# Mutations in a minibinder against a Microbacteriaceae polyketide cyclase

A glycine sits among the bulky leucine, valine and isoleucine side chains of one target helix, leaving a gap in an otherwise greasy surface flanked by arginines. The target is a polyketide cyclase from Microbacteriaceae, possibly a single domain of that protein. All structures and binding effects described here were computed, not measured.

Target sequence: MSTTSSSTASAHGVARSGLEATWDVSTPLTPVGFYPRSGLLPAVVEVRDQTGAWDAPGQTRQLMLSDGGSVVEHTVLVDRPGRFVYELSDFQKLFGVLVSSARAEWEYSEVPGGTRIDWTYTFFARPRAGLVLRGIVSLLWGPYMRRVLPGIIAEVERQDPAHRR

Starting binder, 88 residues: DDDDEDDDEELTEEQLRALMIEVLLGQIETLEIEEEHPGDPRAERLAEEVDRLAEEFFRLYRARDPADHPEMRRLVRQIRRAIRRYRR

The two are predicted to dock like this:
């Protein structure tokens, strides 16, 4: 049994928008309204204490959740327009029991008809939580990501000036 | 609220998801028990038993074969029972 274990989930999709337009809308997009409650997974209901415009490394914010808990996000890599990496810490409630930290990455690439987004989340387990965390990530978080991403993509497309006549 | 969960009735997708969540909550409870009682062999044996039952449940859950629904219900009952017995 590993003293440090991790579980990874991913989602992908294609936005019908250019690479830079997709980056510029999706990376600073508020999570409020895009991350609803789903079973054990709480909604994001408020962003507090965000430093900066979410467009440079070293920025932080606190996400308040519908279960009364919170999590801290921290930008790590902001390599416009291709890679956006952030980390999560100080989980409370459900994930506070299971997760010491998480790391997420958005990768953007040009494809015919638009921009492909590859979104990956890796959660690092607290001691003894690896097995149950694997279940939650594979059975709950992964499917959740695959439901969230299309909503973000729709918002990218709605905000894209090229979709206006 | 009765024992009609022993019927051969197929579970809806919503019901399957509810059982899957209950299994996860059972595993979380055993982690909390171990944290409250560090090093206690009884707590460790409970967590191992519940994890074993949960792994079998998840295997069946992923296979999505309705013929397994009675066994899946049985696994959830075994998890509930194991936790209740520990707490008595």
């Amino acid at each position: 049994m590993s003293t440090t274990s991790s579980s990874t989930a991913s989602a992908h999709g294609v936005a019908r928008s250019g690479l830079e337009a997709t980056w510029d809308v999706s990376t600073p997009l508020t999570p409020v309204g895009f991350y609803p409650r789903s079973g054990l997974l709480p909604a994001v209901v408020e962003v507090r204490d965000q430093t900066g415009a979410w467009d440079a490394p070293g920025q932080t914010r606190q996400l308040m959740l519908s279960d009364g808990g919170s999590v801290v996000e921290h930008t790590v890599l902001v390599d416009r327009p291709g890679r956006f990496v952030y980390e999560l810490s100080d989980f409370q409630k459900l994930f506070g029991v299971l997760v010491s930290s998480a790391r997420a990455e958005w990768e953007y690439s040009e494809v015919p008809g638009g921009t492909r987004i590859d979104w990956t989340y890796t959660f690092f387990a607290r001691p003894r939580a690896g097995l149950v965390l694997r279940g939650i990530v594979s059975l709950l978080w992964g499917p959740y990501m695959r439901r969230v991403l299309p909503g973000i993509i729709a918002e990218v497309e709605r905000q894209d000036p090229a979709h206006r006549r | 609220d009765d024992d009609d969960e022993d019927d051969d009735e197929e579970l809806t997708e919503e019901q399957l998801r509810a059982l899957m969540i209950e299994v996860l909550l059972g595993q979380i409870e055993t982690l909390e028990i171990e944290e409250e009682h560090p090093g206690d062999p009884r707590a460790e044996r409970l967590a191992e038993e519940v994890d074993r039952l949960a792994e079998e449940f998840f295997r069946l859950y992923r296979a999505r074969d309705p013929a397994d629904h009675p066994e899946m219900r049985r696994l959830v009952r075994q998890i509930r029972r194991a936790i209740r017995r520990y707490r008595r």

In the starting model, binder helix 1 placed L24 against that glycine, target G135, and against target I136 and L140. Binder helix 2 lay along target L131, S138 and L139. Each step mutated the running best, initially the starting binder.

## Step 1: R17D+D51E

The R17D+D51E variant was predicted to engage the target far less strongly than the running best did. On binder helix 1, D17 removed a like-charge pairing with target R147 and only grazed L139. On helix 2, E51 traded packing against target L131 for a salt bridge to R128. The charges looked more favorable, but binder M20 lost target L140 and binder R62 lost its hydrogen bond to S138, which may have outweighed that gain.

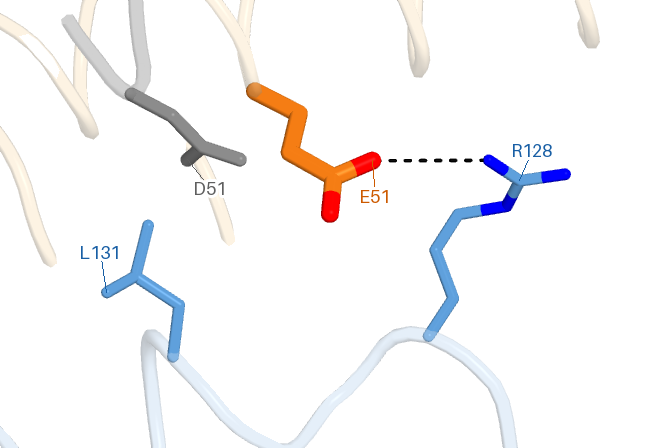
Binder D51E near target R128 and L131, with the old side chain gray, the new one orange and target residues blue. Throughout, dashed lines are the polar contacts of just the one model drawn; the text counts only contacts that most of the models share.

## Step 2: L24A+I28K

For the L24A+I28K variant, predicted affinity fell sharply. Binder L24 had covered target G135, I136 and L140, while I28, a turn along helix 1, had met L94 and L98. The variant could not be placed reliably. Alanine probably left a void, and lysine brought charge to a hydrophobic patch.

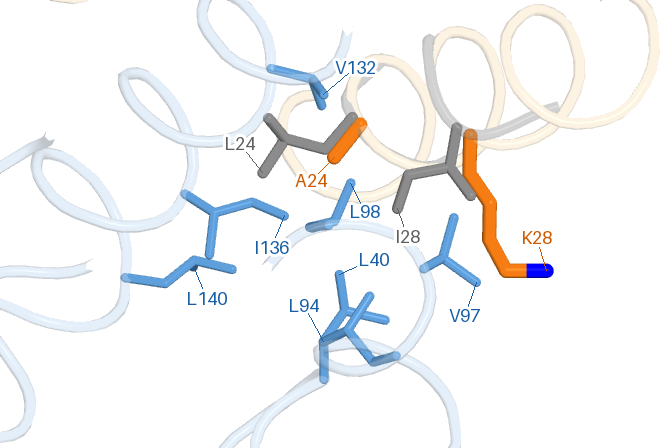
L24A+I28K laid onto the earlier pose, with target L40, L94, V97, L98, V132, I136 and L140.

## Step 3: L25F+E34D+F58L

With L25F+E34D+F58L applied, modelled binding was greatly reduced. On binder helix 1, F25 kept the contact with target L40, and D34 formed a salt bridge to R128. On helix 2, L58 scarcely reached target L139, which phenylalanine had leaned against. Binder I28 also lost target L98, so looser packing may have offset both the new salt bridge and the separation of binder R17 from target R147.

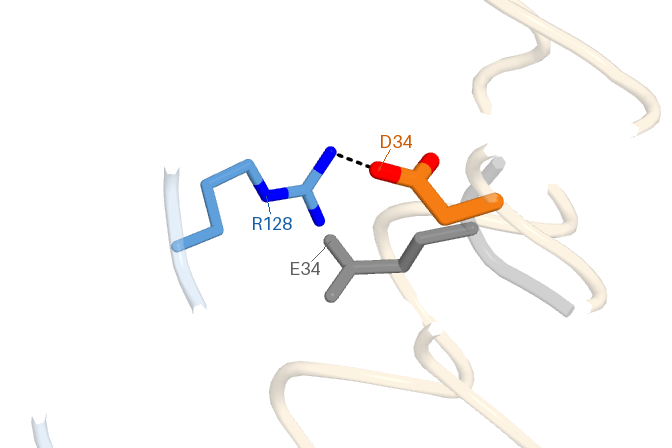
Binder E34D beside target R128.

## Step 4: Q27M+R62E

The Q27M+R62E variant was predicted to engage the target more strongly, and it became the running best. Methionine on binder helix 1 kept target V132 and added L131, plausibly suiting these nonpolar neighbors. E62 gave up the hydrogen bond to target S138 but stayed against L139, and binder F58 gained G135. Neither mutation was tested alone.

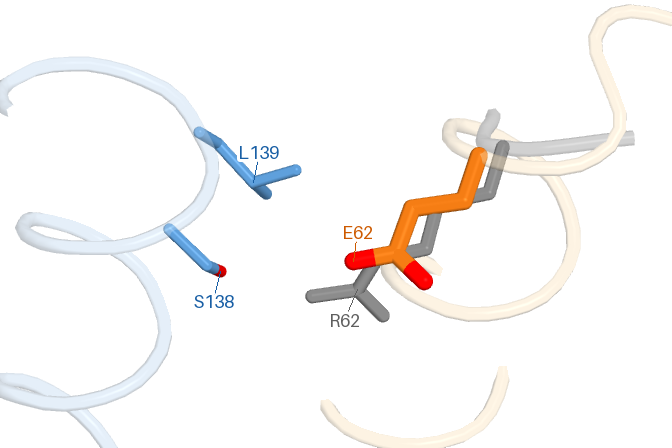
Binder R62E with target S138 and L139.

## Step 5: E44K+E55Q

For the E44K+E55Q variant, computed affinity dropped steeply. On binder helix 2, E44 had made no stable target contact, whereas E55 had rested on target L131 and paired with R134. No dependable complex emerged. Glutamine cannot form that salt bridge, and both mutations made the binder less negative opposite an arginine-rich site.

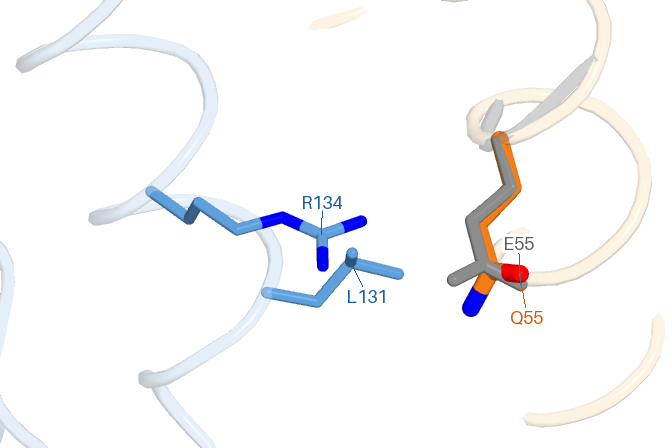
E55Q laid onto the earlier pose, with target L131 and R134.

## Step 6: I21F+L31I

With I21F+L31I applied, predicted binding was reduced. On binder helix 1, F21 extended its contacts from target L40 to G39 and L140. I31 kept target A129 but lost R128, perhaps because isoleucine carries its bulk nearer the backbone. The wider reach at position 21 brought no net benefit.

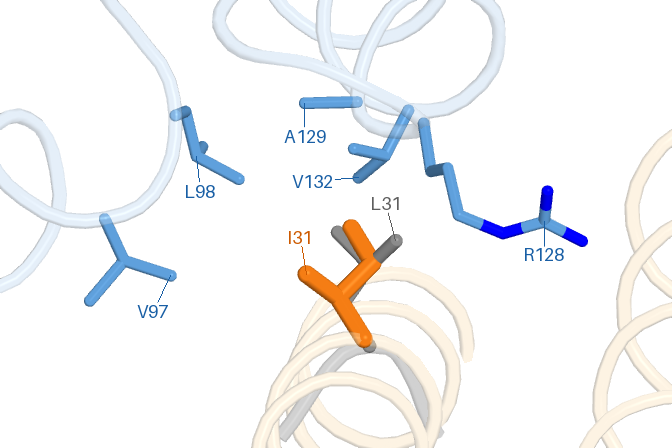
Binder L31I among target V97, L98, R128, A129 and V132.

## Step 7: L31K+E55V

The L31K+E55V variant was expected to engage the target much less strongly than the running best did. Its binding geometry was uncertain. Lysine put a positive charge where binder L31 had met target R128 and A129, and valine removed the acid that had paired with target R134. Either could have been costly.

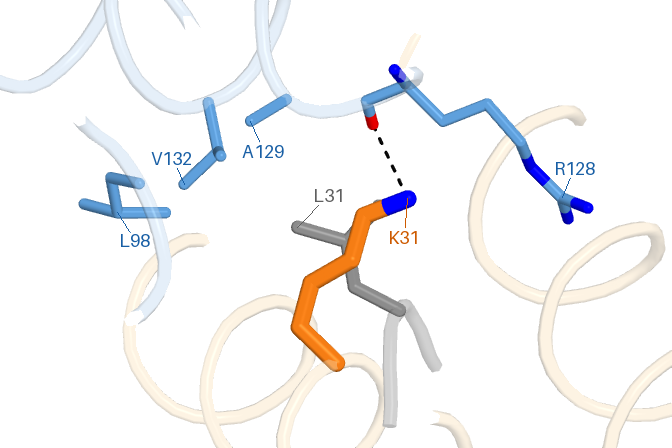
Binder L31K with target L98, R128, A129 and V132.

## Step 8: E32D+E34K+E35D

For the E32D+E34K+E35D variant, predicted affinity fell by a wide margin. On binder helix 1, the shorter aspartates lost faint contacts with target V97 and R126. K34 turned a salt bridge with target R128 into a like-charge encounter, the likeliest cause, and binder E55 also lost its bridge to R134.

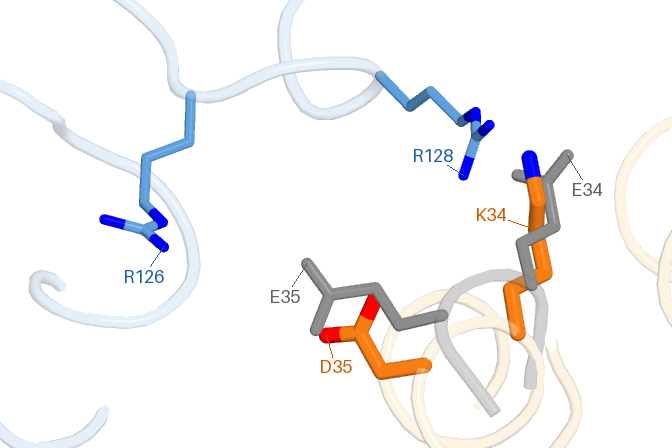
Binder E34K and E35D near target R126 and R128.

## Step 9: R17Q+D51E+E55D

With R17Q+D51E+E55D applied, computed binding was much weaker. Binder R17 had only brushed target S38 and L140, while D51 and E55 had both lain against L131. The model settled on no trustworthy arrangement. Both acids kept their charge, suggesting that their lengths mattered, although R17Q could also have contributed.

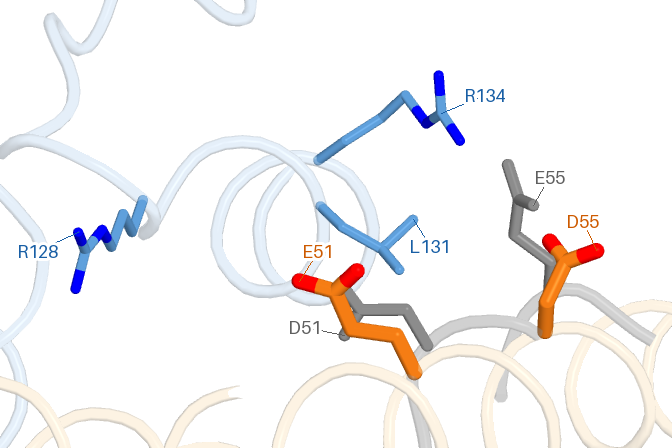
Binder E55D and D51E with target R128, L131 and R134.

## Step 10: E55V+F58A

The E55V+F58A variant was predicted to engage the target far less strongly. These binder helix 2 positions had together covered target L131, G135 and L139 and supplied the salt bridge to R134. Shrinking both probably stripped too much from this flank, and the variant's placement was unreliable.

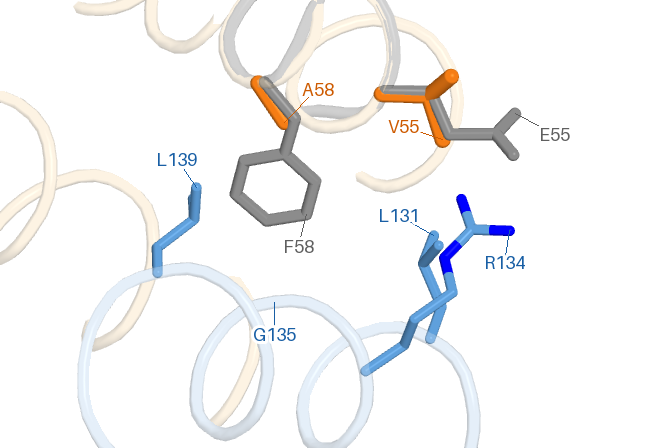
F58A and E55V laid onto the earlier pose, with target L131, R134, G135 and L139.

## Step 11: E32N+E35Q+E55D

For the E32N+E35Q+E55D variant, modelled affinity declined sharply. Binder E32 and E35 had been peripheral, skimming target V97 and R126, but neutralizing them removed negative charge. Aspartate at 55 may also have been too short to serve both target L131 and R134. No credible complex was available to distinguish these explanations.

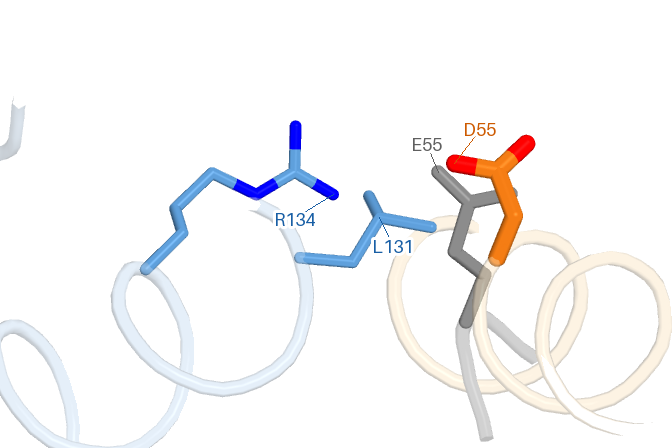
Binder E55D beside target L131 and R134.

## Step 12: M27D+E44Q+E55L

With M27D+E44Q+E55L applied, predicted binding was heavily reduced. Aspartate placed a charge where binder M27 had met nonpolar target L131 and V132, and leucine at 55 could not pair with R134. Binder E44 had lacked a lasting contact. The binding mode was unresolved, so these liabilities remained inferences.

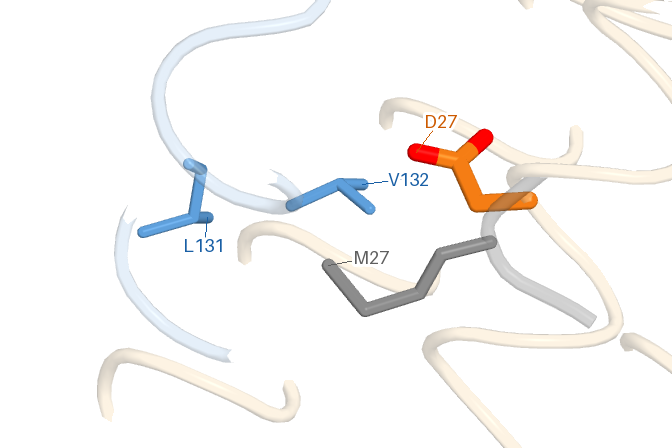
Binder M27D with target L131 and V132.

## Step 13: L31I+F58H

The L31I+F58H variant was computed to engage the target much less strongly than the running best did. Binder I31 left target R128 and A129 for V97, and the more polar H58 kept L131 but lost G135 and L139. The binder shifted: I21 and L24 lost target L40, and L24 exchanged L140 for V132. The mutations apparently disturbed packing well beyond their own positions.

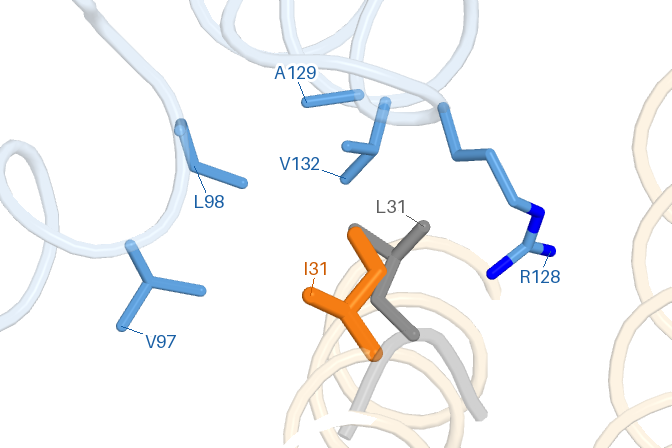
Binder L31I against target V97, L98, R128, A129 and V132.

## Step 14: L24F+E32R+E62R

For the L24F+E32R+E62R variant, predicted affinity rose, making it the running best. Binder F24 retained target L40, G135, I136 and L140 and added L139, plausibly because the glycine left room for a ring. R62 restored the hydrogen bond to target S138, while R32 lightly touched L94 instead of V97. The combined gain came even though binder E55 lost its bridge to target R134 and F58 lost G135.

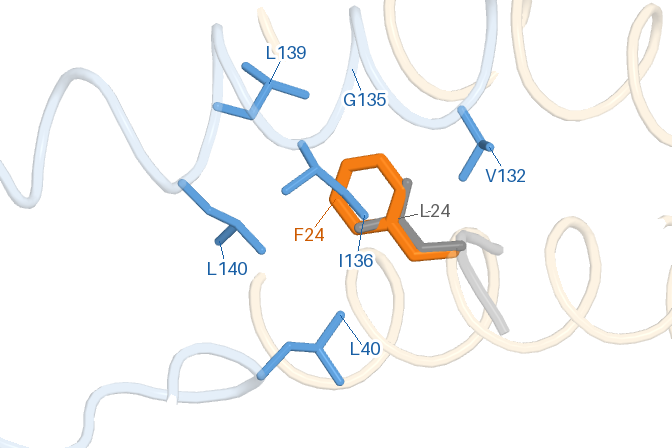
Binder L24F among target L40, V132, G135, I136, L139 and L140.

## Step 15: M27Q+F58E

With M27Q+F58E applied, modelled binding was enhanced, and both mutations were carried forward. Binder Q27 released target L131 but kept V132, and E58 held L139 as phenylalanine had. Binder F24 gained target V132, and E55 recovered its bridge to R134. With a ring now at 24, slimmer or more polar neighbors may have let the interface settle.

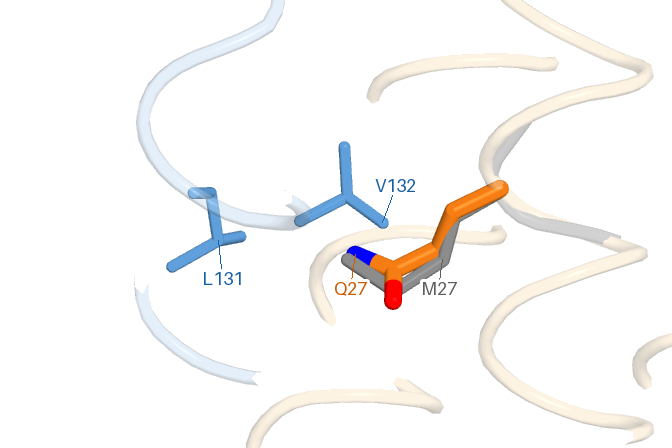
Binder M27Q with target L131 and V132.

## Step 16: F24Y+E34R

The F24Y+E34R variant was predicted to engage the target far less strongly. Tyrosine added a hydroxyl where binder F24 had occupied the nonpolar hollow around target G135, and arginine replaced the acid paired with target R128. No reliable pose was obtained. A buried polar group, charge repulsion or both could explain the loss.

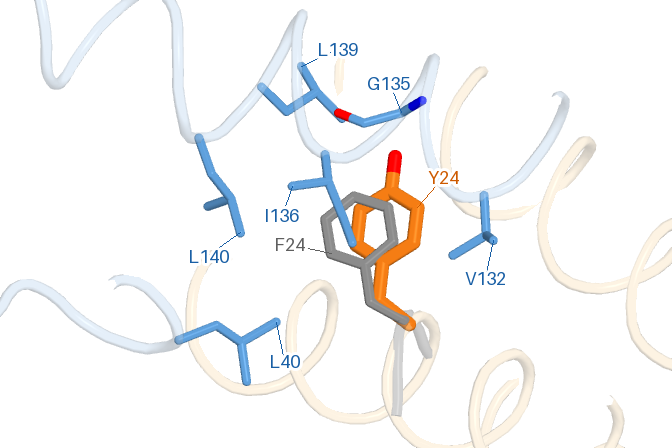
F24Y laid onto the earlier pose, with target L40, V132, G135, I136, L139 and L140.

## Step 17: Q27Y+I28M+E44D

For the Q27Y+I28M+E44D variant, expected affinity fell steeply. Binder Q27 had met target V132, I28 had met L94 and L98, and E44 had just reached R128. The variant's position was poorly defined. Tyrosine may have crowded the interface, and flexible methionine may have fitted less snugly than isoleucine.

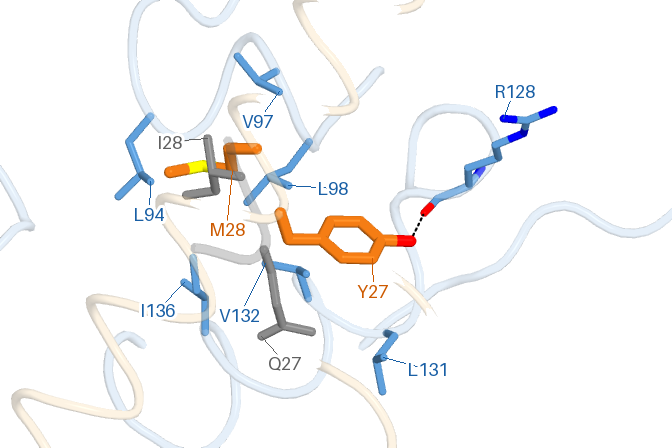
Binder I28M and Q27Y with target L94, V97, L98, R128, L131, V132 and I136.

## Step 18: D51V+R62L

With D51V+R62L applied, predicted binding was greatly reduced. Despite being hydrophobic, binder V51 and L62 only grazed target L131 and L139, respectively. The hydrogen bond to target S138 disappeared, binder E55 lost its bridge to R134, and E58 lost L139. Helix 2 appeared to loosen along its length.

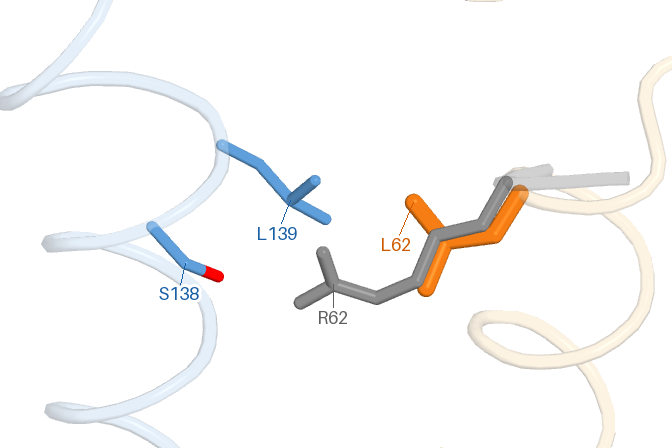
Binder R62L with target S138 and L139.

## Final design and target preferences

The best design came from step 15 and differed from the start by L24F+E32R+F58E, with positions 27 and 62 having reverted. Its interface was modelled with confidence, and it was predicted to bind far better than the starting binder.

Final binder: DDDDEDDDEELTEEQLRALMIEVFLGQIETLRIEEEHPGDPRAERLAEEVDRLAEEFERLYRARDPADHPEMRRLVRQIRRAIRRYRR

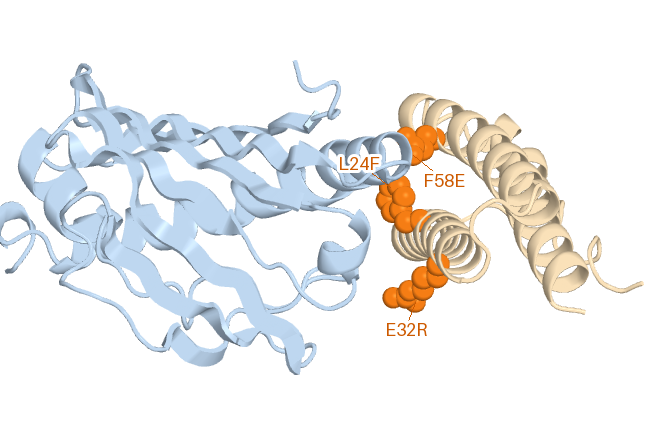
The final complex, with the target pale blue, the binder pale orange and side chains that differ from the start as orange spheres.

Because mutations always came in groups, individual preferences remained inferences. The predictions favored a nonpolar face on binder helix 1, centered on phenylalanine at 24 over target G135. Around it, M20 met target L139, I21 and L25 met L40, I28 met L94 and L98, and L31 met V97, R128 and A129. Position 27 accepted glutamine or methionine.

At the rim, the predictions favored long polar side chains that could both pack and pair: binder E34 with target R128, E55 with L131 and R134, and R62 with S138 and L139. Every variant replacing E55 fared much worse, although its salt bridge was not indispensable. Binder D51 against target L131 was best retained, position 58 accepted phenylalanine or glutamate, and glutamate at 62 also appeared in an improved design.

The predictions argued against small, charged or hydroxyl-bearing residues in the hydrophobic center, positive charges facing target R128, and shorter aliphatic replacements for the polar contacts of helix 2.